Biochemist: How does an antibody grip a surface where lysines and an arginine sit among scattered hydrophobic side chains and exposed backbone? That is the problem at this site on an mRNA interferase from Enterococcus.

The target sequence is: MVRQGDILFIDLNPTKGNEMAKKRPCVVVSNDYYNKSFNTVLVMPISSSKKYLEEKFVRSNAFQTVTETQKSKVQGTILCQHIRSVDLLHRSNLEVVDTVTAEMKERLSEITKYFF

The starting antibody Fv is: VH: EVQLQESGPSLVKPSQTLSLTCSVTGDNVEYQIWSWIRKFPGNKLEYMGYITYEGETGYHPSLKSRISITRDTSKNQYYLQLNSVTTEDTATYYCASGNLIVWGAGTTVTVSS VL: DIVLTQSPATLSVTPGDSVSLSCRASQSVRNYLHWYQQKSHESPRLLIKYASTLMSGIPSRFSGSGSGTDFTLSINSVETEDFGMYFCQQDYSELPTFGGGTKLEIK

Backbone model:
């Protein structure tokens, strides 16, 4: 079962326009009750691009730099504004490859409140 | 745990292509950014390049015209090709995870006639 | 790209001494500066990530400080297993770079 804060590789294709595409690491941001109750989960993609280390991105809550994960496998920047509902069964192999820290999980939960 | 093992020739002649393989165990080669690094005689380290989750590559500018990093997901391996080698390419070559936490043992390559 | 300058090139000490190794970046890398130890015939080992965060399993006699352009690795009471090469590395830019290294050797 996937949990809030879990990171999976998810095929985001097909996409249009400025949507994040391709198979990439994504963090599950929907909580565990949501994930158990529905056939889709809410995820935020991770980008490995170093451009997000620039000050204009670092100042924005929409860009969360990943400096620590539980297994130290995934690195990059969480693009919070690209939050997306996905069907994990059909877009991934359901393999949890890493998990964000408890601190990051709480921070992402606070950031999602900003969107609503 | 993730383990990395380099393999390839220990001796390559000038002007030939150096080809190295990194075998990955304990992780899927698609789930990490993977790197090649080399250490010259004299203990200088050079980051050579990477391959990302999506298969995109980035290379050291001085190597860009002759380096290639690829991967084969079915074999769980990634590769270094360095064309047109000279004696200045004599070094110990390491594969490593993109965050440079997990390293292979290294393989020493001598470029000599 | 970003040049990391390490000093001194060689540091000769007796076990029990405390030492500091310097790394200076040609431009700010914020805290994206990491420290590695490499002993003879071994692969580099990450000691400190993000300037000051000690990796799990690394003795507490190692510590790191600094940000921006000036960074220090400190070893309190050097032990015999600490002799070897020390490298700083930045990953702020697209391509990581390494410093030239400091050799820590027995006096």

Structural biologist: Both the structures and the effects on binding are computational predictions, not measured by experiment. Numbering runs sequentially along each chain. Antibody residues carry VH or VL, and the rest belong to the target. Each mutant is compared with the parent, the best design so far.

Biochemist: What does Y to P at position 31 of VH do?

Structural biologist: This CDR-H1 tyrosine rests against F9, E95 and V97 and hydrogen-bonds to N93 and E95. The mutant scores far below the parent. It cannot be placed reliably on the target, so its contacts are unknown. Proline lacks the aromatic ring and hydroxyl, and may also distort the loop.

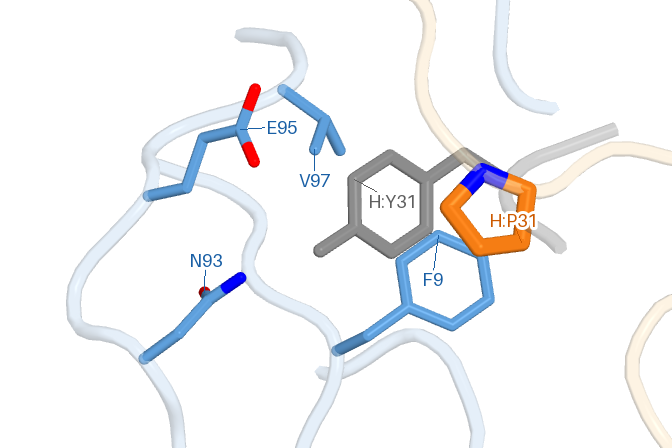
VH Y to P at position 31, overlaid on the parent's pose, with the old side chain gray, the new one orange, and target F9, N93, E95 and V97 blue. The close-ups each come from a single predicted structure, whose polar contacts are dashed; the text goes by what most predictions agree on, which may be fewer bonds.

Biochemist: How about Y to L at position 92 with S to A at position 93, both in VL?

Structural biologist: In CDR-L3, the tyrosine lies against L53, and the serine's backbone hydrogen-bonds to K50. The pair is predicted to boost binding and becomes the parent. Those contacts persist, though VH Q32 stops packing against K73. Smaller side chains apparently suffice, but the contacts don't explain the gain, and neither mutation can take sole credit.

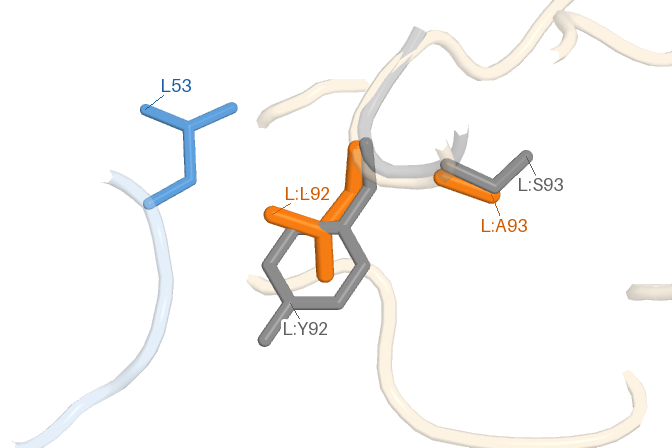
VL Y to L at position 92 and S to A at position 93, with target L53.

Biochemist: And next door, E to D at position 94 of VL?

Structural biologist: The glutamate only grazes K50. Shortening it is expected to help, and the mutation is kept. Aspartate also just brushes K50, but VH T52 now meets S48, and VH E54 gives up packing against K22 while gaining a hydrogen bond to the S48 backbone. The benefit may be indirect.

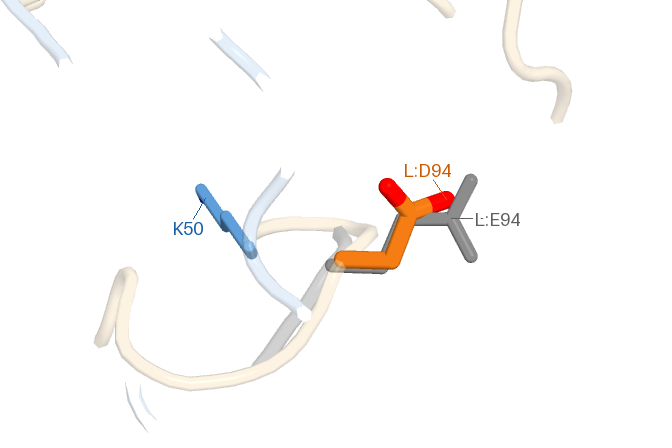
VL E to D at position 94, with target K50.

Biochemist: What about Y to L at position 31 of VH?

Structural biologist: In this parent, the tyrosine contacts F9 and V97 and hydrogen-bonds to N93 and E95. Leucine is computed to be strongly unfavorable. It retains only F9, and VH E54 loses its bond to the S48 backbone. Hydrophobicity alone probably cannot replace the tyrosine's reach and polar tip.

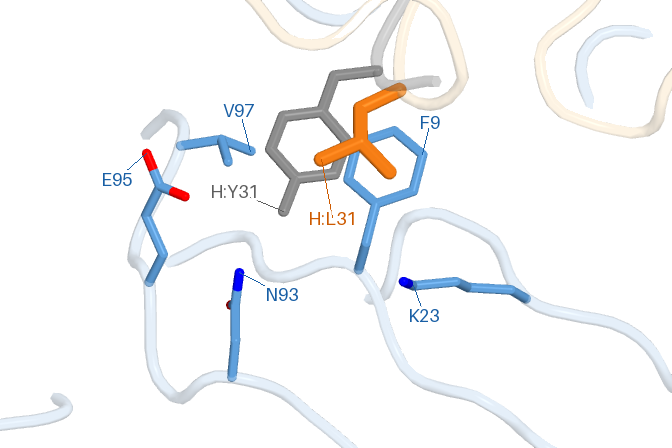
VH Y to L at position 31, with target F9, N93, E95 and V97.

Biochemist: Suppose VH takes Y to F at position 31 and N to D at position 99.

Structural biologist: The tyrosine has those same partners, while the CDR-H3 asparagine leans on Q75. This mutant scores below the parent. Phenylalanine holds only F9, aspartate scarcely reaches Q75, and VL Y50 loses T67. The missing hydroxyl may matter, but its effect cannot be separated from that of the new charge.

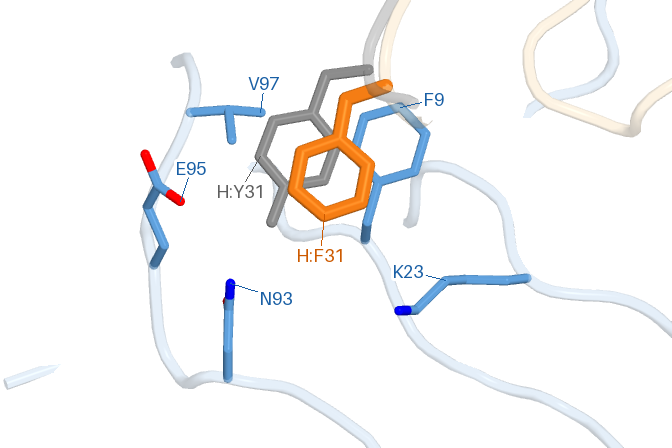
VH Y to F at position 31, with target F9, N93, E95 and V97.

Biochemist: What happens with Y to F at position 53 of VH plus L to V at position 92 of VL?

Structural biologist: The CDR-H2 tyrosine nestles against F9, P25 and S48 and hydrogen-bonds to the backbones of S48 and Q75. The leucine touches L53. Together the mutations are predicted to destabilize the complex greatly. Phenylalanine keeps the packing without the hydrogen bonds, valine only skims K50 and L53, and VL D91 trades its backbone bond to K50 for a salt bridge. Either mutation could be responsible.

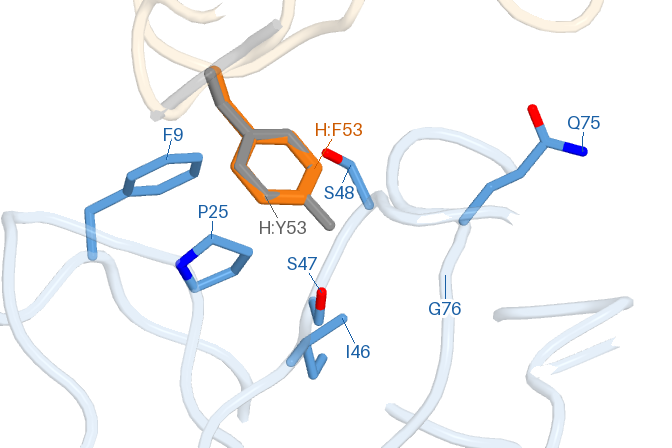
VH Y to F at position 53, with target F9, P25, S48 and Q75.

Biochemist: And Q to V at position 32 of VH with D to E at position 91 of VL?

Structural biologist: The glutamine lies along K73 and hydrogen-bonds to its backbone, while the aspartate's own backbone bonds to K50. The combination is expected to hurt. Glutamate preserves the K50 bond, but valine merely packs against K73. VH T52, Y53 and E54 lose contacts with S48, which may outweigh new links from VH D27 to K73 and VH N99 to Q75.

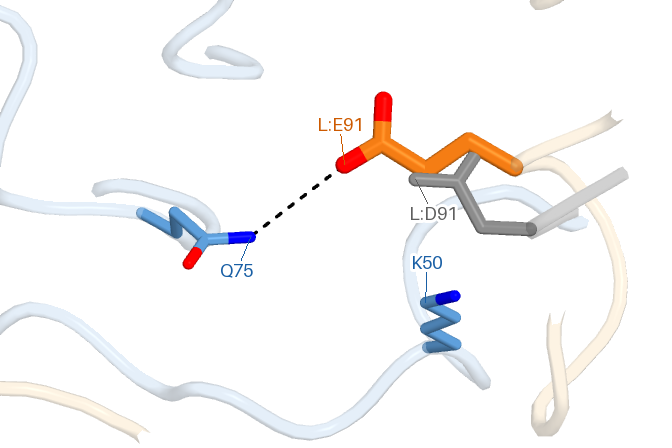
VL D to E at position 91, with target K50 and Q75.

Biochemist: What about D to N at position 91 of VL on its own?

Structural biologist: Again, the aspartate holds K50 through its backbone. The mutant scores about level with the parent, which stays. Asparagine makes the same bond, suggesting that the charge is dispensable here.

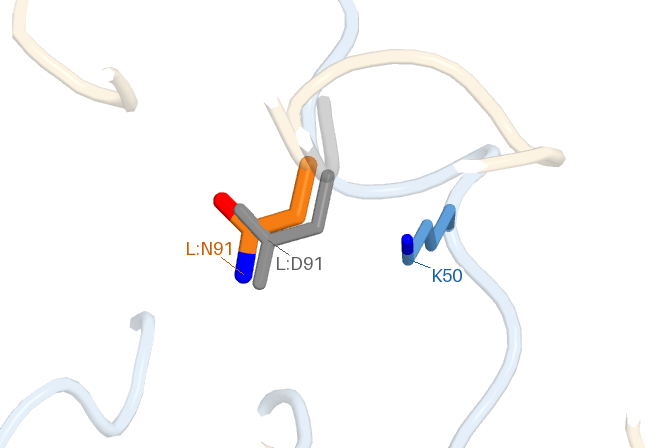
VL D to N at position 91, with target K50.

Biochemist: How does L to I at position 95 of VL fare?

Structural biologist: This CDR-L3 leucine has no lasting contact with the target. The mutation is predicted to stabilize the complex and is carried forward. Isoleucine has no steady partner there either, but the VH N99 backbone gains a hydrogen bond to Q75. Branching nearer the backbone may adjust how the loops sit.

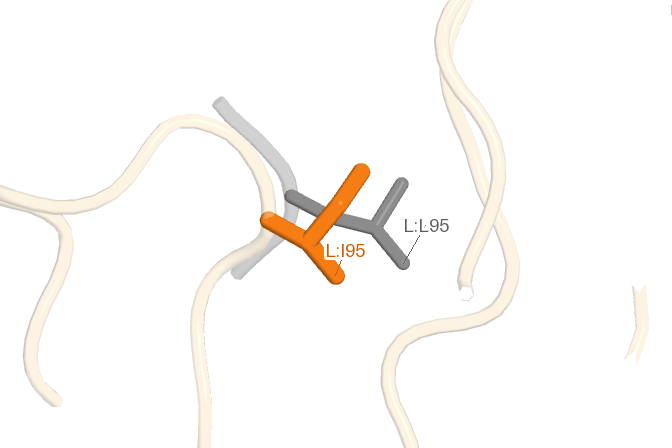
VL L to I at position 95, with no target residue near enough to be drawn.

Biochemist: In VL, what of R to V at position 30 and Y to N at position 32?

Structural biologist: These CDR-L1 residues engage L53 in a target helix, the arginine bonding to its backbone and the tyrosine packing against it. The pair is predicted to diminish binding sharply. Neither replacement keeps a steady hold, and the VH N99 packing with Q75 and VL D91 bond to K50 also vanish. The loop seems to lose its footing on the helix.

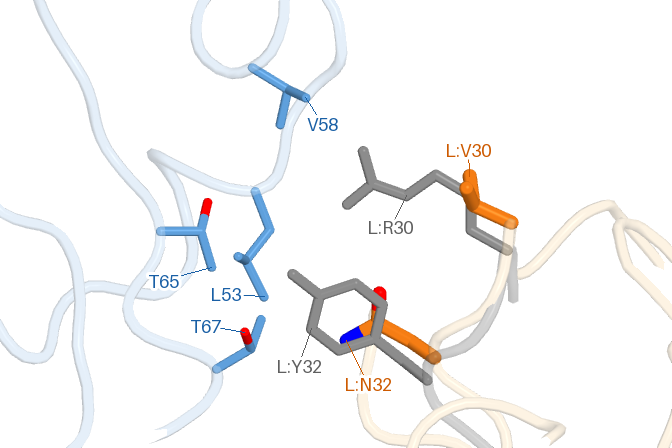
VL R to V at position 30 and Y to N at position 32, with target L53, V58, T65 and T67.

Biochemist: What does E to T at position 30 of VH do?

Structural biologist: The glutamate forms a salt bridge with K23. Predicted binding is essentially unchanged, so the parent stays. Threonine loses the bridge and just brushes F9. VH Q32 and Y53 lose their bonds to the K73 and S48 backbones, respectively, and VH T52 leaves S48. Gains elsewhere may compensate, including a VH D27 salt bridge to K73 and VH Y31 packing against E95.

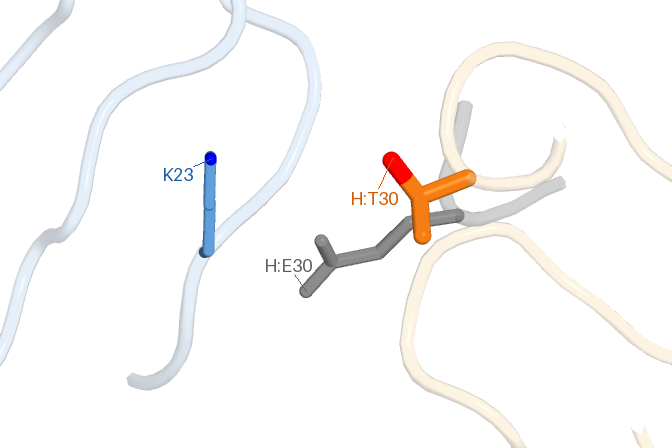
VH E to T at position 30, with target K23.

Biochemist: And G to K at position 98 of VH?

Structural biologist: This CDR-H3 glycine makes only glancing contact with Q75. Lysine is expected to hurt badly. Its positive charge lands near K50, while VH I33 loses S48 and Q75 and VH T52 loses S48. Repulsion and added bulk probably outweigh new contacts with K73 and K22.

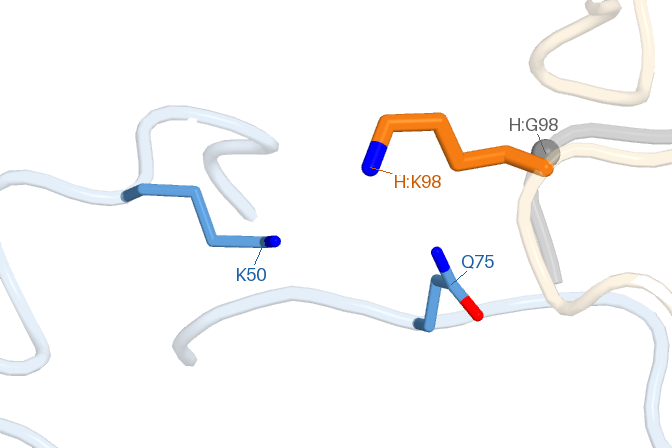
VH G to K at position 98, with target K50 and Q75.

Biochemist: How about E to R at position 54 of VH?

Structural biologist: This CDR-H2 glutamate lies against R24, forms a salt bridge with it, and hydrogen-bonds to the side chain and backbone of S48. The reversal is computed to be highly unfavorable. Arginine rests on K22, with its charge close to both K22 and R24, and neighboring VH residues lose contacts with S48. Repulsion from this basic patch is the likely cause.

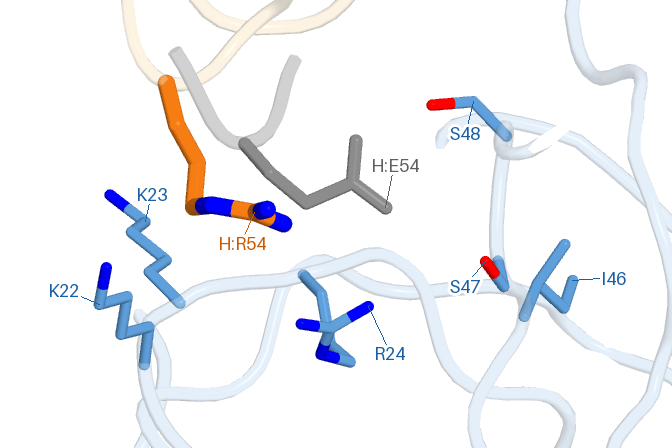
VH E to R at position 54, with target K22, K23, R24 and S48.

Biochemist: What if VL has R to K at position 30 with Y to N at position 32?

Structural biologist: In the parent, the arginine bonds to the L53 backbone and the tyrosine sits against L53. This mutant scores far below the parent. Lysine keeps the bond and adds a salt bridge to E55, but asparagine finds no stable partner, and VH N99 stops packing against Q75. Both CDR-L1 mutants replace the tyrosine, making that the likely problem, although neither isolates it.

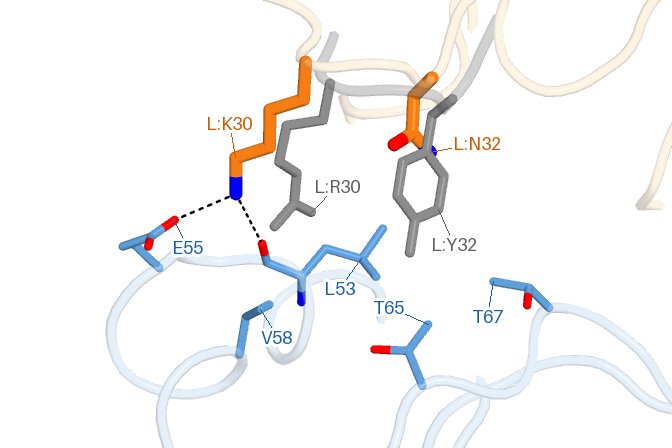
VL R to K at position 30 and Y to N at position 32, with target L53, E55, V58 and T67.

Biochemist: And Y to V at position 53 of VH?

Structural biologist: The tyrosine contacts F9, P25 and S48 and bonds to the S48 and Q75 backbones. Valine is predicted to diminish binding severely. No dependable arrangement of the complex emerges, so I can only infer that valine is too short to fill the space, besides lacking the hydroxyl.

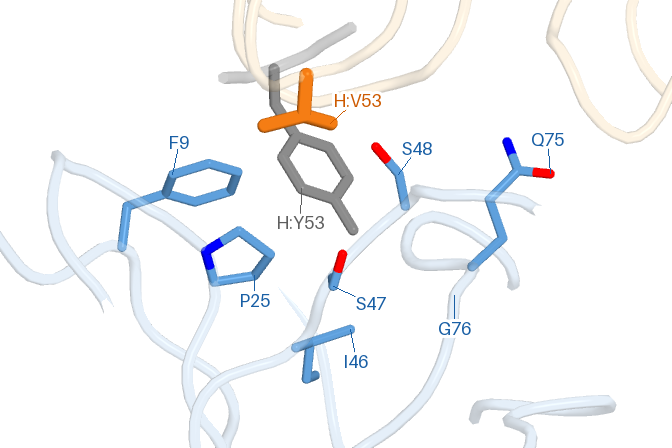
VH Y to V at position 53, with target F9, P25, S48 and Q75.

Biochemist: Which design comes out best overall?

Structural biologist: It carries Y to L at position 92, S to A at position 93, E to D at position 94 and L to I at position 95, all in VL. It scores far above the starting design, and its interface is predicted with confidence.

Its sequence is: VH: EVQLQESGPSLVKPSQTLSLTCSVTGDNVEYQIWSWIRKFPGNKLEYMGYITYEGETGYHPSLKSRISITRDTSKNQYYLQLNSVTTEDTATYYCASGNLIVWGAGTTVTVSS VL: DIVLTQSPATLSVTPGDSVSLSCRASQSVRNYLHWYQQKSHESPRLLIKYASTLMSGIPSRFSGSGSGTDFTLSINSVETEDFGMYFCQQDLADIPTFGGGTKLEIK

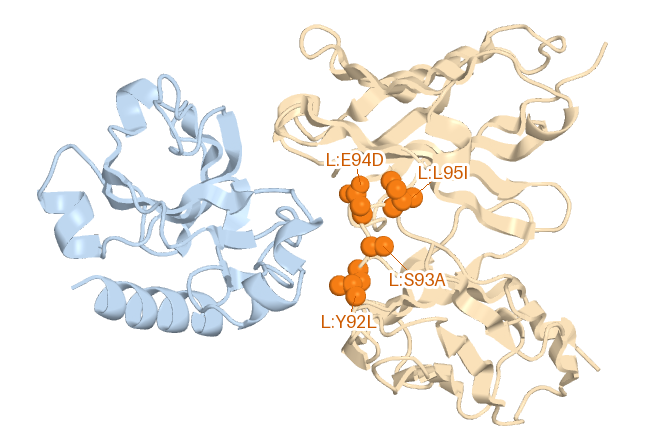
The whole final complex, with the target pale blue, the antibody pale orange, and side chains that differ from the start as orange spheres.

Biochemist: So what does this target want from a binder?

Structural biologist: The predictions favor tyrosines at VH 31 and VH 53, which combine packing around F9 with hydrogen bonds, and glutamate at VH 54 facing R24 and S48. At L53, they appear to favor the ring of VL Y32, accompanied by VL R30 and VL L92. VH Q32 and VH N99 engage K73 and Q75, though neither is mutated alone.

The gains come from CDR-L3, which holds K50 through its backbone and seems to benefit from modest changes in shape, including aspartate at VL 94 and isoleucine at VL 95. The negative charges at VH 30 and VL 91 look optional, so a salt bridge need not be essential just because it appears in a model. The predictions argue against replacing the tyrosines at VH 31, VH 53 and VL 32, and against long, positive side chains at VH 54 or in place of VH G98, where they face the target's own positive charges.